Designing an antibody against a Roadblock/LAMTOR2 domain protein

The target was a Roadblock/LAMTOR2 domain-containing protein from Bradymonadales.

Target sequence: MSALPVNLERRRKRSTQTITALTLQLEHIFEREHLRNFTLGDSRGLVIAQAGDSAESDILAAYAPLLCRSTEKGHRERILARMPQFVPGIESDAIHVKSFEVDGEPLFLTIVGQPGVYRHVGMYRAVTGVRRILGQIPPA

Starting antibody Fv, with heavy chain (HC) and light chain (LC) each numbered sequentially: VH: QVQLVQSGAEVKKPGASVKVSCKASGYTFTDYVMHWVRQAPGQGLEWMGYIRPRSGSTKYNEKFKGKATMTSDTSASTAYMELSSLRSDDTAVYYCARSWSLANLVLPYWGQGTTVTVSS VL: DIVMTQSPSTLSASVGDRVTITCKASQSVSDYLAWYQQKPGKAPKLLISDASTLQSGVPSRFSGSGSGTEFTLTISSLQPDDFATYFCQQSFSATVTFGQGTKLEIK

The two are predicted to dock like this:
């Protein structure tokens, strides 16, 4: 644990410049990979940045921490059973979530793409870009 | 501490309109969905719909489309629900309620309710 | 819309009794089922989420069970504070629906 607890005020005070940089990073990959949605969210299930439909992104960000909470059999299926009610036409196997940390803060990237196709290279590039952008705003 | 404080009781004549407010505090208003729930005297709970304050987008129970209009003022952290063309059977207590998240529509936080009475 | 039907509509019981309230859904709602308690003149209070998860500050005499289409709320030993109206709610659908309510009265 860091010398200071996670500071909600600092996470919520991300600059417009930071949000723009994150958005451009996600939009670039979103367009190249022909994704339906690409969403960066926090551990409270709130959108930080996204590409694609913003109403979908709100739902995806809320789901991401829940999806990553457990690896038990049937967990993903239970959590995603409601998803079509809020995001019509989305296939469960088109949704991929990656959890990672920046400065002790858990973050989540969600890709919605083609059913059964995981864009692991695009996801890796996005995680790397997010770490770079957020890591360069010290104490910025 | 999440808190939802609603506007006071209203007495209206048939044909009038009423706008009920719900001021939120203790959380970031635009991050959560606000619901409206009706309870007629001696009756159960009826879900009316919700509004997403960030975008202003809404989902209505079909029963209340054309009767109810949900809006919000993000600068005031306040949700509104307006009823038009009031009839005596619109007499009820109207609650605002916040769900846990966009992924979880369980309602842990409720306003105190606003009584709307429609009488001739 | 998913119709939620509670039974009984009214239940008379004495302090110390064990009571069971049933909620049936017109189609599967998995375990996305909540229970609320409402006292006269007050807003509903969330008791149970996800069919069986007891909310913080709710007495352990309350329990919930079920999945799919049939759910129960059980109060193992009634206390005077428990006489109220109880509602189930499904949160599986984006169109939220409540049961019609069960009034629990003192015998």
């Amino acid at each position: 644990m860091s010398a200071l607890p996670v500071n909600l005020e600092r996470r919520r005070k991300r600059s417009t410049q930071t949000i723009t940089a994150l958005t451009l990073q996600l939009e670039h990959i979103f367009e190249r990979e022909h994704l339906r949605n690409f969403t960066l969210g926090d551990s409270r299930g709130l959108v930080i940045a996204q590409a694609g439909d913003s109403a979908e992104s709100d739902i995806l960000a809320a789901y991401a921490p829940l999806l990553c909470r457990s690896t038990e059999k049937g967990h993903r299926e239970r959590i995603l059973a409601r998803m079509p009610q809020f995001v019509p036409g989305i296939e469960s196997d088109a949704i991929h979530v990656k959890s990672f940390e920046v400065d002790g803060e858990p973050l989540f990237l969600t890709i919605v793409g083609q059913p059964g196709v995981y864009r692991h290279v695009g996801m890796y590039r996005a995680v790397t870009g997010v770490r770079r952008i957020l890591g360069q705003i010290p104490p910025a | 501490q999440v808190q939802l404080v609603q506007s006071g009781a209203e007495v209206k004549k048939p044909g009038a309109s009423v706008k009920v407010s719900c001021k939120a505090s203790g959380y970031t208003f635009t991050d959560y969905v606000m619901h409206w729930v009706r309870q007629a005297p001696g009756q159960g709970l009826e879900w009316m719909g919700y509004i997403r304050p960030r975008s202003g987008s809404t989902k209505y129970n079909e029963k209340f489309k054309g009767k109810a209009t949900m809006t919000s003022d993000t600068s005031a952290s306040t949700a509104y629900m307006e009823l038009s063309s009031l009839r005596s059977d619109d007499t009820a207590v109207y609650y605002c309620a916040r769900s846990w998240s966009l992924a979880n529509l369980v309602l842990p936080y409720w306003g105190q309710g606003t009584t709307v009475t429609v009488s001739s | 819309d998913i119709v939620m039907t509670q039974s009984p509509s009214t239940l008379s019981a004495s302090v110390g009794d064990r009571v069971t309230i049933t909620c049936k859904a017109s189609q599967s709602v998995s375990d996305y089922l909540a229970w609320y308690q409402q006292k006269p003149g007050k807003a509903p209070k969330l008791l149970i989420s996800d069919a069986s998860t007891l909310q913080s500050g709710v007495p352990s005499r309350f329990s919930g069970s079920g999945s799919g289409t049939e759910f129960t709320l059980t109060i193992s030993s009634l206390q005077p504070d428990d006489f109220a109206t109880y509602f189930c709610q499904q949160s599986f659908s984006a169109t939220v629906t409540f049961g019609q309510g069960t009034k629990l009265e003192i015998k």

All structures and effects on binding described here were computed rather than measured, so they are best read as plausible guesses.

The first mutant was HC D31A/LC S91D. HC Asp31 rested against the target's Leu46, and the backbone of LC Ser91 formed a hydrogen bond with the target's Arg82. Predicted binding was reduced, and the starting design remained the incumbent, the best design so far. The mutant could not be placed reliably on the target, and the effects of the two edits could not be separated.

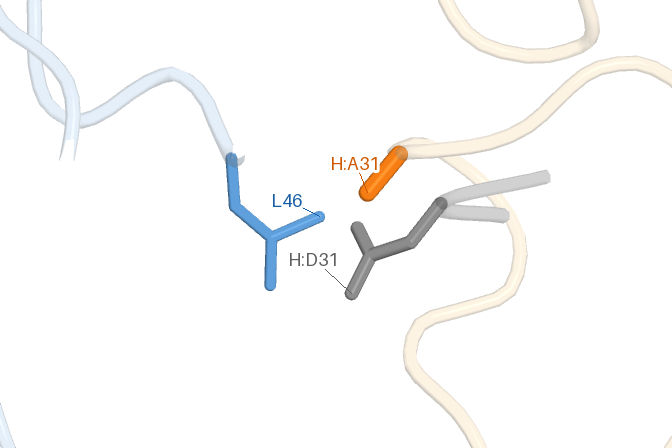
HC D31A beside target Leu46, with the old side chain in gray, the new one in orange and the target in blue. Only one of the repeated predictions is pictured each time, with dashes for its possible hydrogen bonds; the description keeps to bonds found in a majority of the models.

LC S91E changed only the serine whose backbone bonded to target Arg82. Predicted binding was essentially unchanged, so the edit was not kept. In a shifted pose, the glutamate retained the backbone bond and added a salt bridge to Arg82. The new charge pair may have only repaid the cost of drawing both groups out of water.

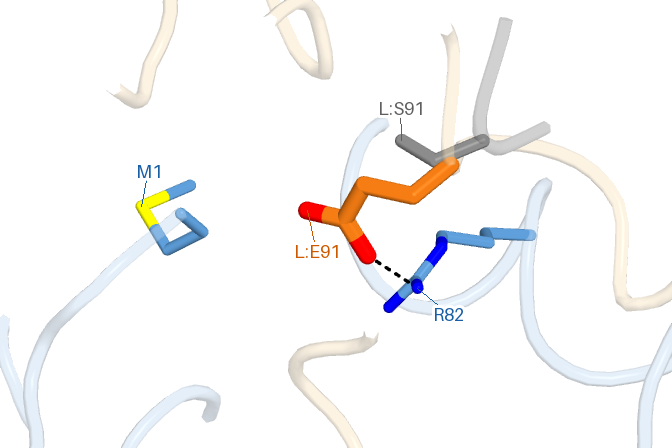
LC S91E with target Met1 and Arg82.

LC Y32D replaced a tyrosine that lay against target Arg82 and hydrogen-bonded to the backbone of target Arg78. This was predicted to destabilize the complex severely. No dependable pose emerged. Aspartate might seem a natural partner for arginines, but it probably could not replace the broad packing surface of the ring.

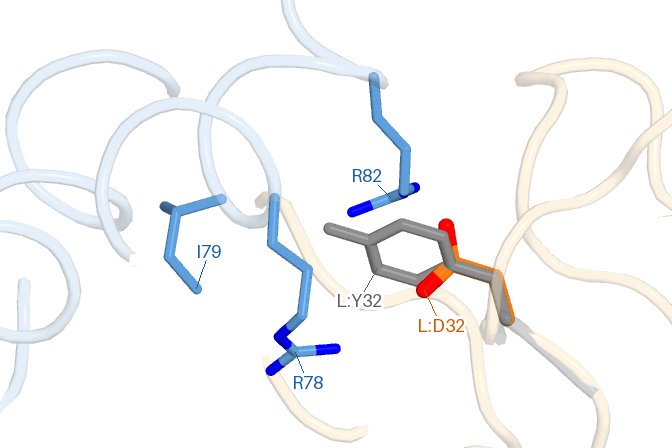
LC Y32D laid onto the incumbent's pose, with target Arg78, Ile79 and Arg82.

LC Y32R/S93N put a positive charge in place of the same tyrosine and altered a serine that grazed target Gln85. Predicted binding fell sharply. The mutant's placement was uncertain, and although repulsion between LC Arg32 and the target's arginines was a plausible cause, the asparagine may also have contributed.

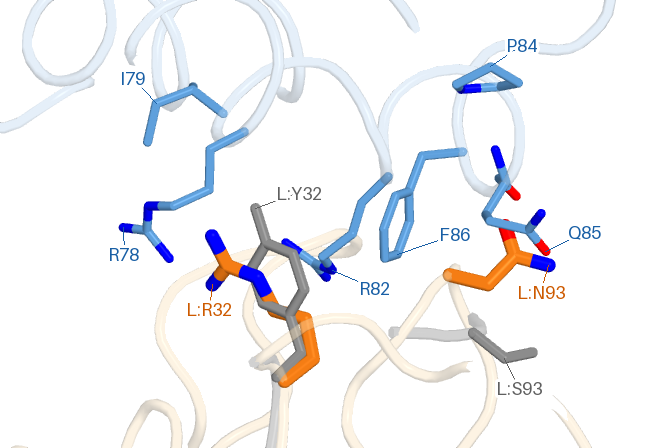
LC Y32R/S93N laid onto the incumbent's pose, with target Arg78, Ile79, Arg82, Pro84, Gln85 and Phe86.

In the third heavy-chain binding loop, HC L102D exchanged a leucine that sat against target Ile59. The edit was predicted to destabilize the complex. There was no trustworthy pose to inspect, but a carboxylate would be a poor match for the hydrocarbon side chain of isoleucine.

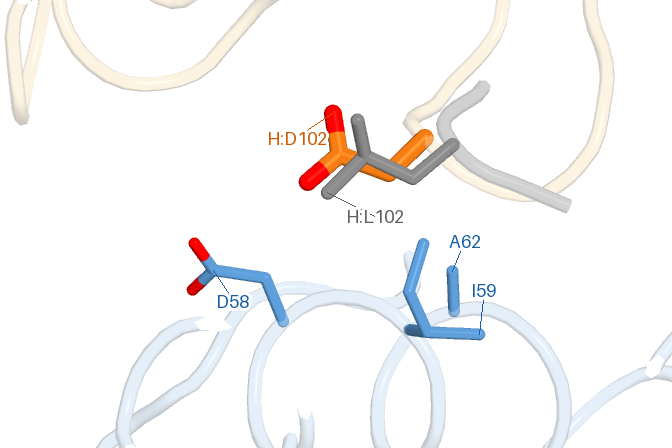
HC L102D with target Asp58, Ile59 and Ala62.

HC L102F/LC S93G offered target Ile59 an aromatic ring in place of that leucine and removed the serine side chain at the edge of target Gln85. Predicted binding was reduced, leaving the starting design in place. The new contacts could not be assigned with confidence. The ring may have fitted poorly, or the glycine may have loosened its loop.

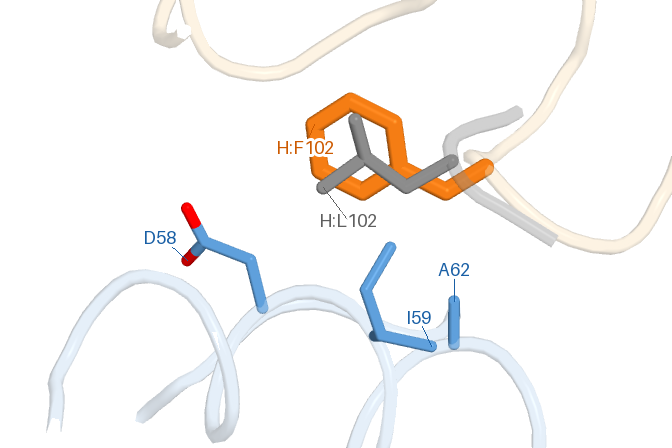
HC L102F with target Asp58, Ile59 and Ala62.

HC S57N changed a serine in the second heavy-chain loop that had no consistent contact with the target. Predicted binding improved, and this mutant became the incumbent on which the following edits were made. The asparagine just brushed target Ala55. Its longer reach may have helped, though so faint a contact hardly explained the gain.

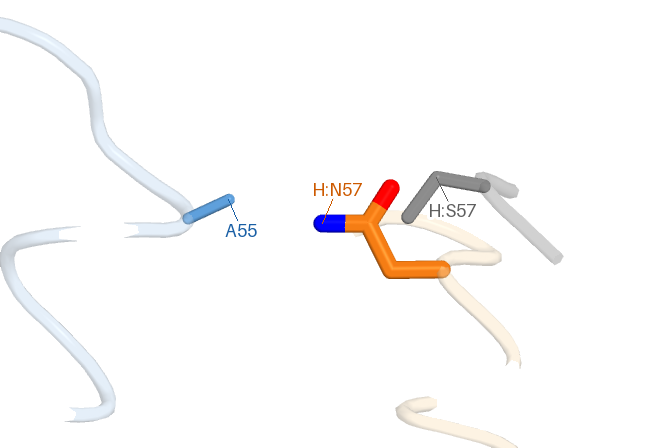
HC S57N with target Ala55.

HC A103R replaced an alanine that nestled against target Ala62 and Tyr63 while its backbone hydrogen-bonded to target Arg82. A large loss of binding was predicted, and the edit was dropped. No reliable pose was found. Most likely, a long, charged side chain could not fit where a methyl group had met the target's helix.

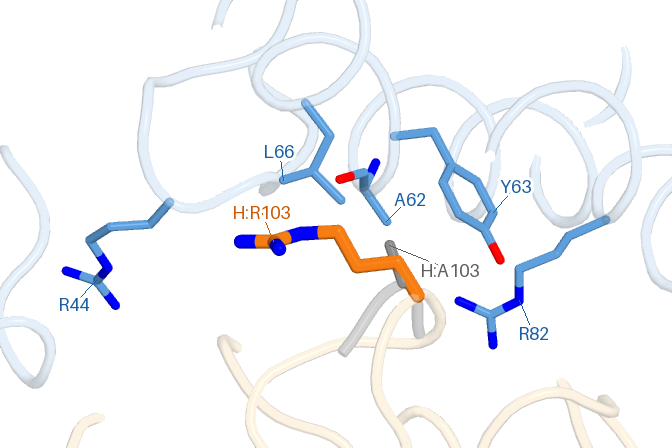
HC A103R with target Arg44, Ala62, Tyr63, Leu66 and Arg82.

LC Y32W enlarged the light-chain tyrosine, which in this incumbent made only glancing contact with target Ile79 and Arg82. Predicted binding stayed about the same, and tyrosine was retained. Tryptophan lay against Arg82, but HC Leu102 lost its contact with target Ile59, and LC Ser93 lost a hydrogen bond to target Gln85. The local gain and the losses elsewhere may have cancelled.

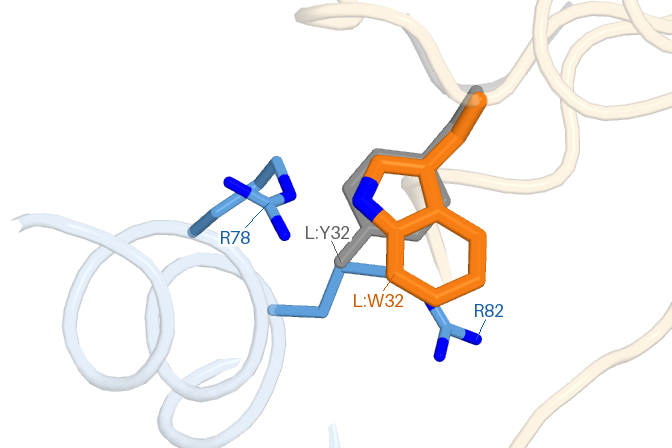
LC Y32W with target Arg78 and Arg82, the old binder laid onto the new pose.

HC S101W put a bulky ring in place of a serine that only skimmed target Arg44 and Ala62. It was predicted to destabilize the complex and was set aside. Despite its size, tryptophan touched those residues just as lightly. Elsewhere, HC Asp31 gained a salt bridge to target Arg44, HC Arg54 bonded to the backbone of target Val47, and LC Phe92 met target Ala81. However, HC Ala103 lost its packing against target Ala62, and that close fit may have mattered more than the additions.

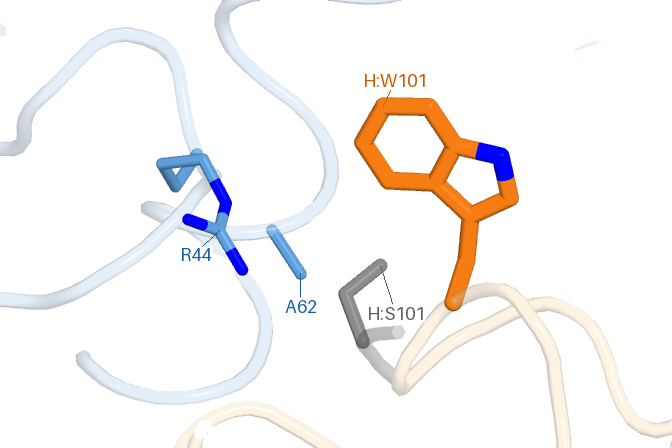
HC S101W with target Arg44 and Ala62.

LC Y32V/D50E changed the tyrosine that brushed target Ile79 and Arg82, along with an aspartate that had no lasting target contact. Predicted binding was about level with the incumbent's, so neither edit was carried forward. Valine packed against Arg82, while the glutamate found no steady partner. The pose shifted, pairing HC Asp31, Arg54 and Ser55 with target Arg44, Leu46 and Asp58, respectively. In exchange, LC Ser91 and Phe92 lost their backbone bonds to Arg82, and LC Ser93 its bond to target Gln85. Heavy-chain gains apparently balanced light-chain losses.

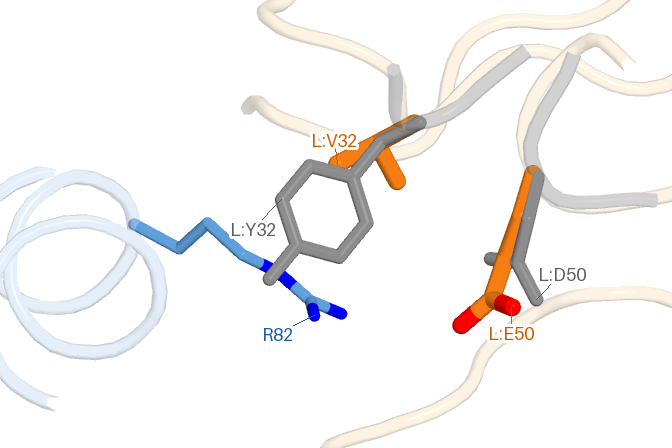
LC Y32V/D50E with target Arg82, the old binder laid onto the new pose.

LC Y32E swapped the same tyrosine, with its light hold on target Ile79 and Arg82, for glutamate. Predicted binding was reduced, and the incumbent stood. In an altered pose, the glutamate and LC Asp31 both formed salt bridges with target Arg69, while HC Arg52 met target Phe86 and HC Tyr109 met target Glu9. LC Phe92 no longer packed against Arg82, and LC Ser93 and Ala94 lost hydrogen bonds to target Gln85. Every mutant with a charge at LC position 32 had fared worse, whereas those with tryptophan or valine had held level, suggesting a need for uncharged packing rather than a ring as such.

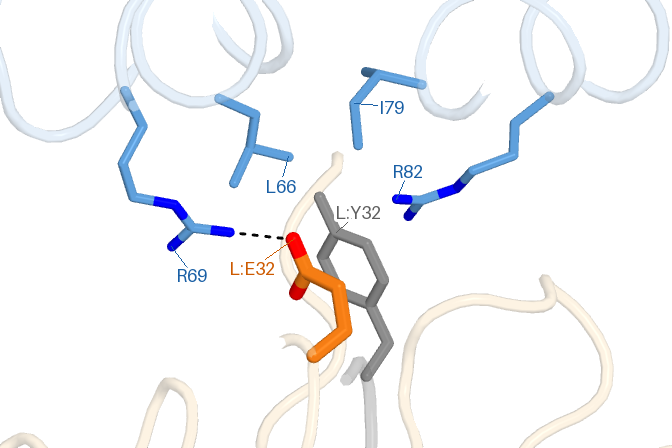
LC Y32E with target Leu66, Arg69, Ile79 and Arg82.

HC R54H replaced an arginine that had formed a salt bridge with target Asp58 in the starting design but had no stable partner in the incumbent. The edit was predicted to stabilize the complex greatly, and it joined HC S57N in a new incumbent. Histidine lay against target Leu46 and hydrogen-bonded to the backbone of target Val47. As the pose shifted, HC Ser55 and Asn57 gained hydrogen bonds to target Asp58 and Ser54, respectively. HC Asp31 traded its Leu46 contact for a salt bridge with target Arg44, and LC Ala94 lost its backbone bond to target Gln85. A compact ring able to both pack and hydrogen-bond probably suited this target loop and let the neighboring binder residues settle in.

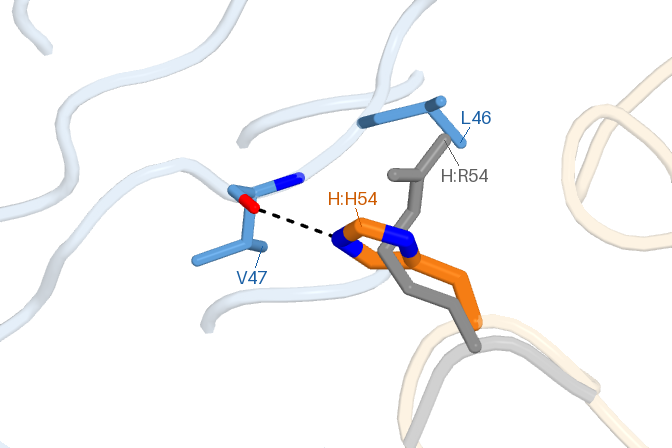
HC R54H with target Leu46 and Val47, the old binder laid onto the new pose.

HC R52F/LC F92Y edited both chains. HC Arg52 made only marginal contact with target Gly45, Leu46 and Asp58, while LC Phe92 leaned on target Arg82 and Gln85 and bonded to Arg82 through its backbone. Predicted binding improved, and both edits were kept. HC Phe52 packed against Leu46 and Asp58, HC Asp31 regained its contact with Leu46, and LC Tyr92 preserved the contacts of the residue it replaced. Fuller packing around Leu46 was a plausible reason, but neither edit was tested alone.

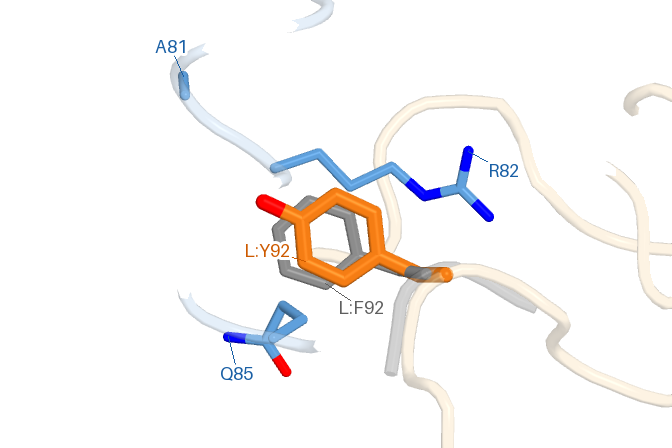
LC F92Y with target Ala81, Arg82 and Gln85.

That mutant was the best design overall, carrying HC R52F/R54H/S57N and LC F92Y. Its predicted binding was far better than that of the start, and its interface was modelled with confidence.

Final sequences: VH: QVQLVQSGAEVKKPGASVKVSCKASGYTFTDYVMHWVRQAPGQGLEWMGYIFPHSGNTKYNEKFKGKATMTSDTSASTAYMELSSLRSDDTAVYYCARSWSLANLVLPYWGQGTTVTVSS VL: DIVMTQSPSTLSASVGDRVTITCKASQSVSDYLAWYQQKPGKAPKLLISDASTLQSGVPSRFSGSGSGTEFTLTISSLQPDDFATYFCQQSYSATVTFGQGTKLEIK

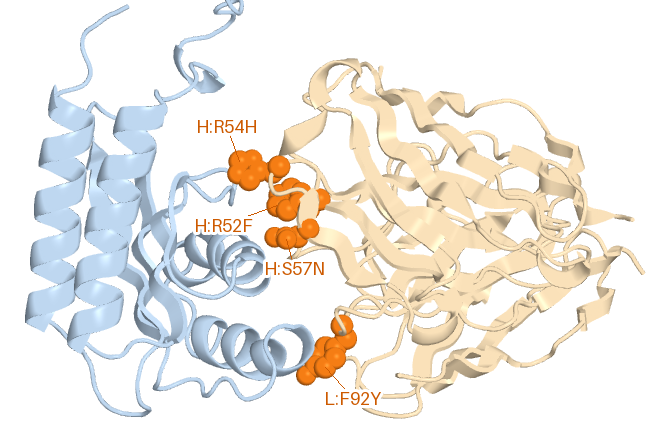
The final complex, with the target in pale blue, the binder in pale orange and the side chains that differ from the start as orange spheres.

Taken together, the predictions favored a binder that engaged three parts of the target. At the target loop holding Arg44, Leu46 and Val47, they favored histidine at HC 54 for packing and a hydrogen bond, accompanied by a nonpolar ring at HC 52 and an acid at HC 31 to pair with Arg44. HC Thr28 added a hydrogen bond to target Arg11.

Along the target helix from Ser54 to Tyr63, they favored small polar side chains, HC Ser55 and Asn57, bonding to target Asp58, with Asn57 also reaching Ser54. Further along, the preferred partners were nonpolar and modest in size: HC Leu102 against target Ile59, and HC Ala103 against target Ala62 and Tyr63.

Around target Arg82, Gln85 and Phe86, they favored an uncharged side chain at LC 32, an aromatic one at LC 92, and backbone hydrogen bonds from LC 91 and 92 to Arg82, with HC Leu105 and LC Ala94 covering Phe86. The predictions argued against charge at LC 32 or HC 102, tryptophan at HC 101 and arginine at HC 103, and against counting on a new salt bridge alone to improve a design.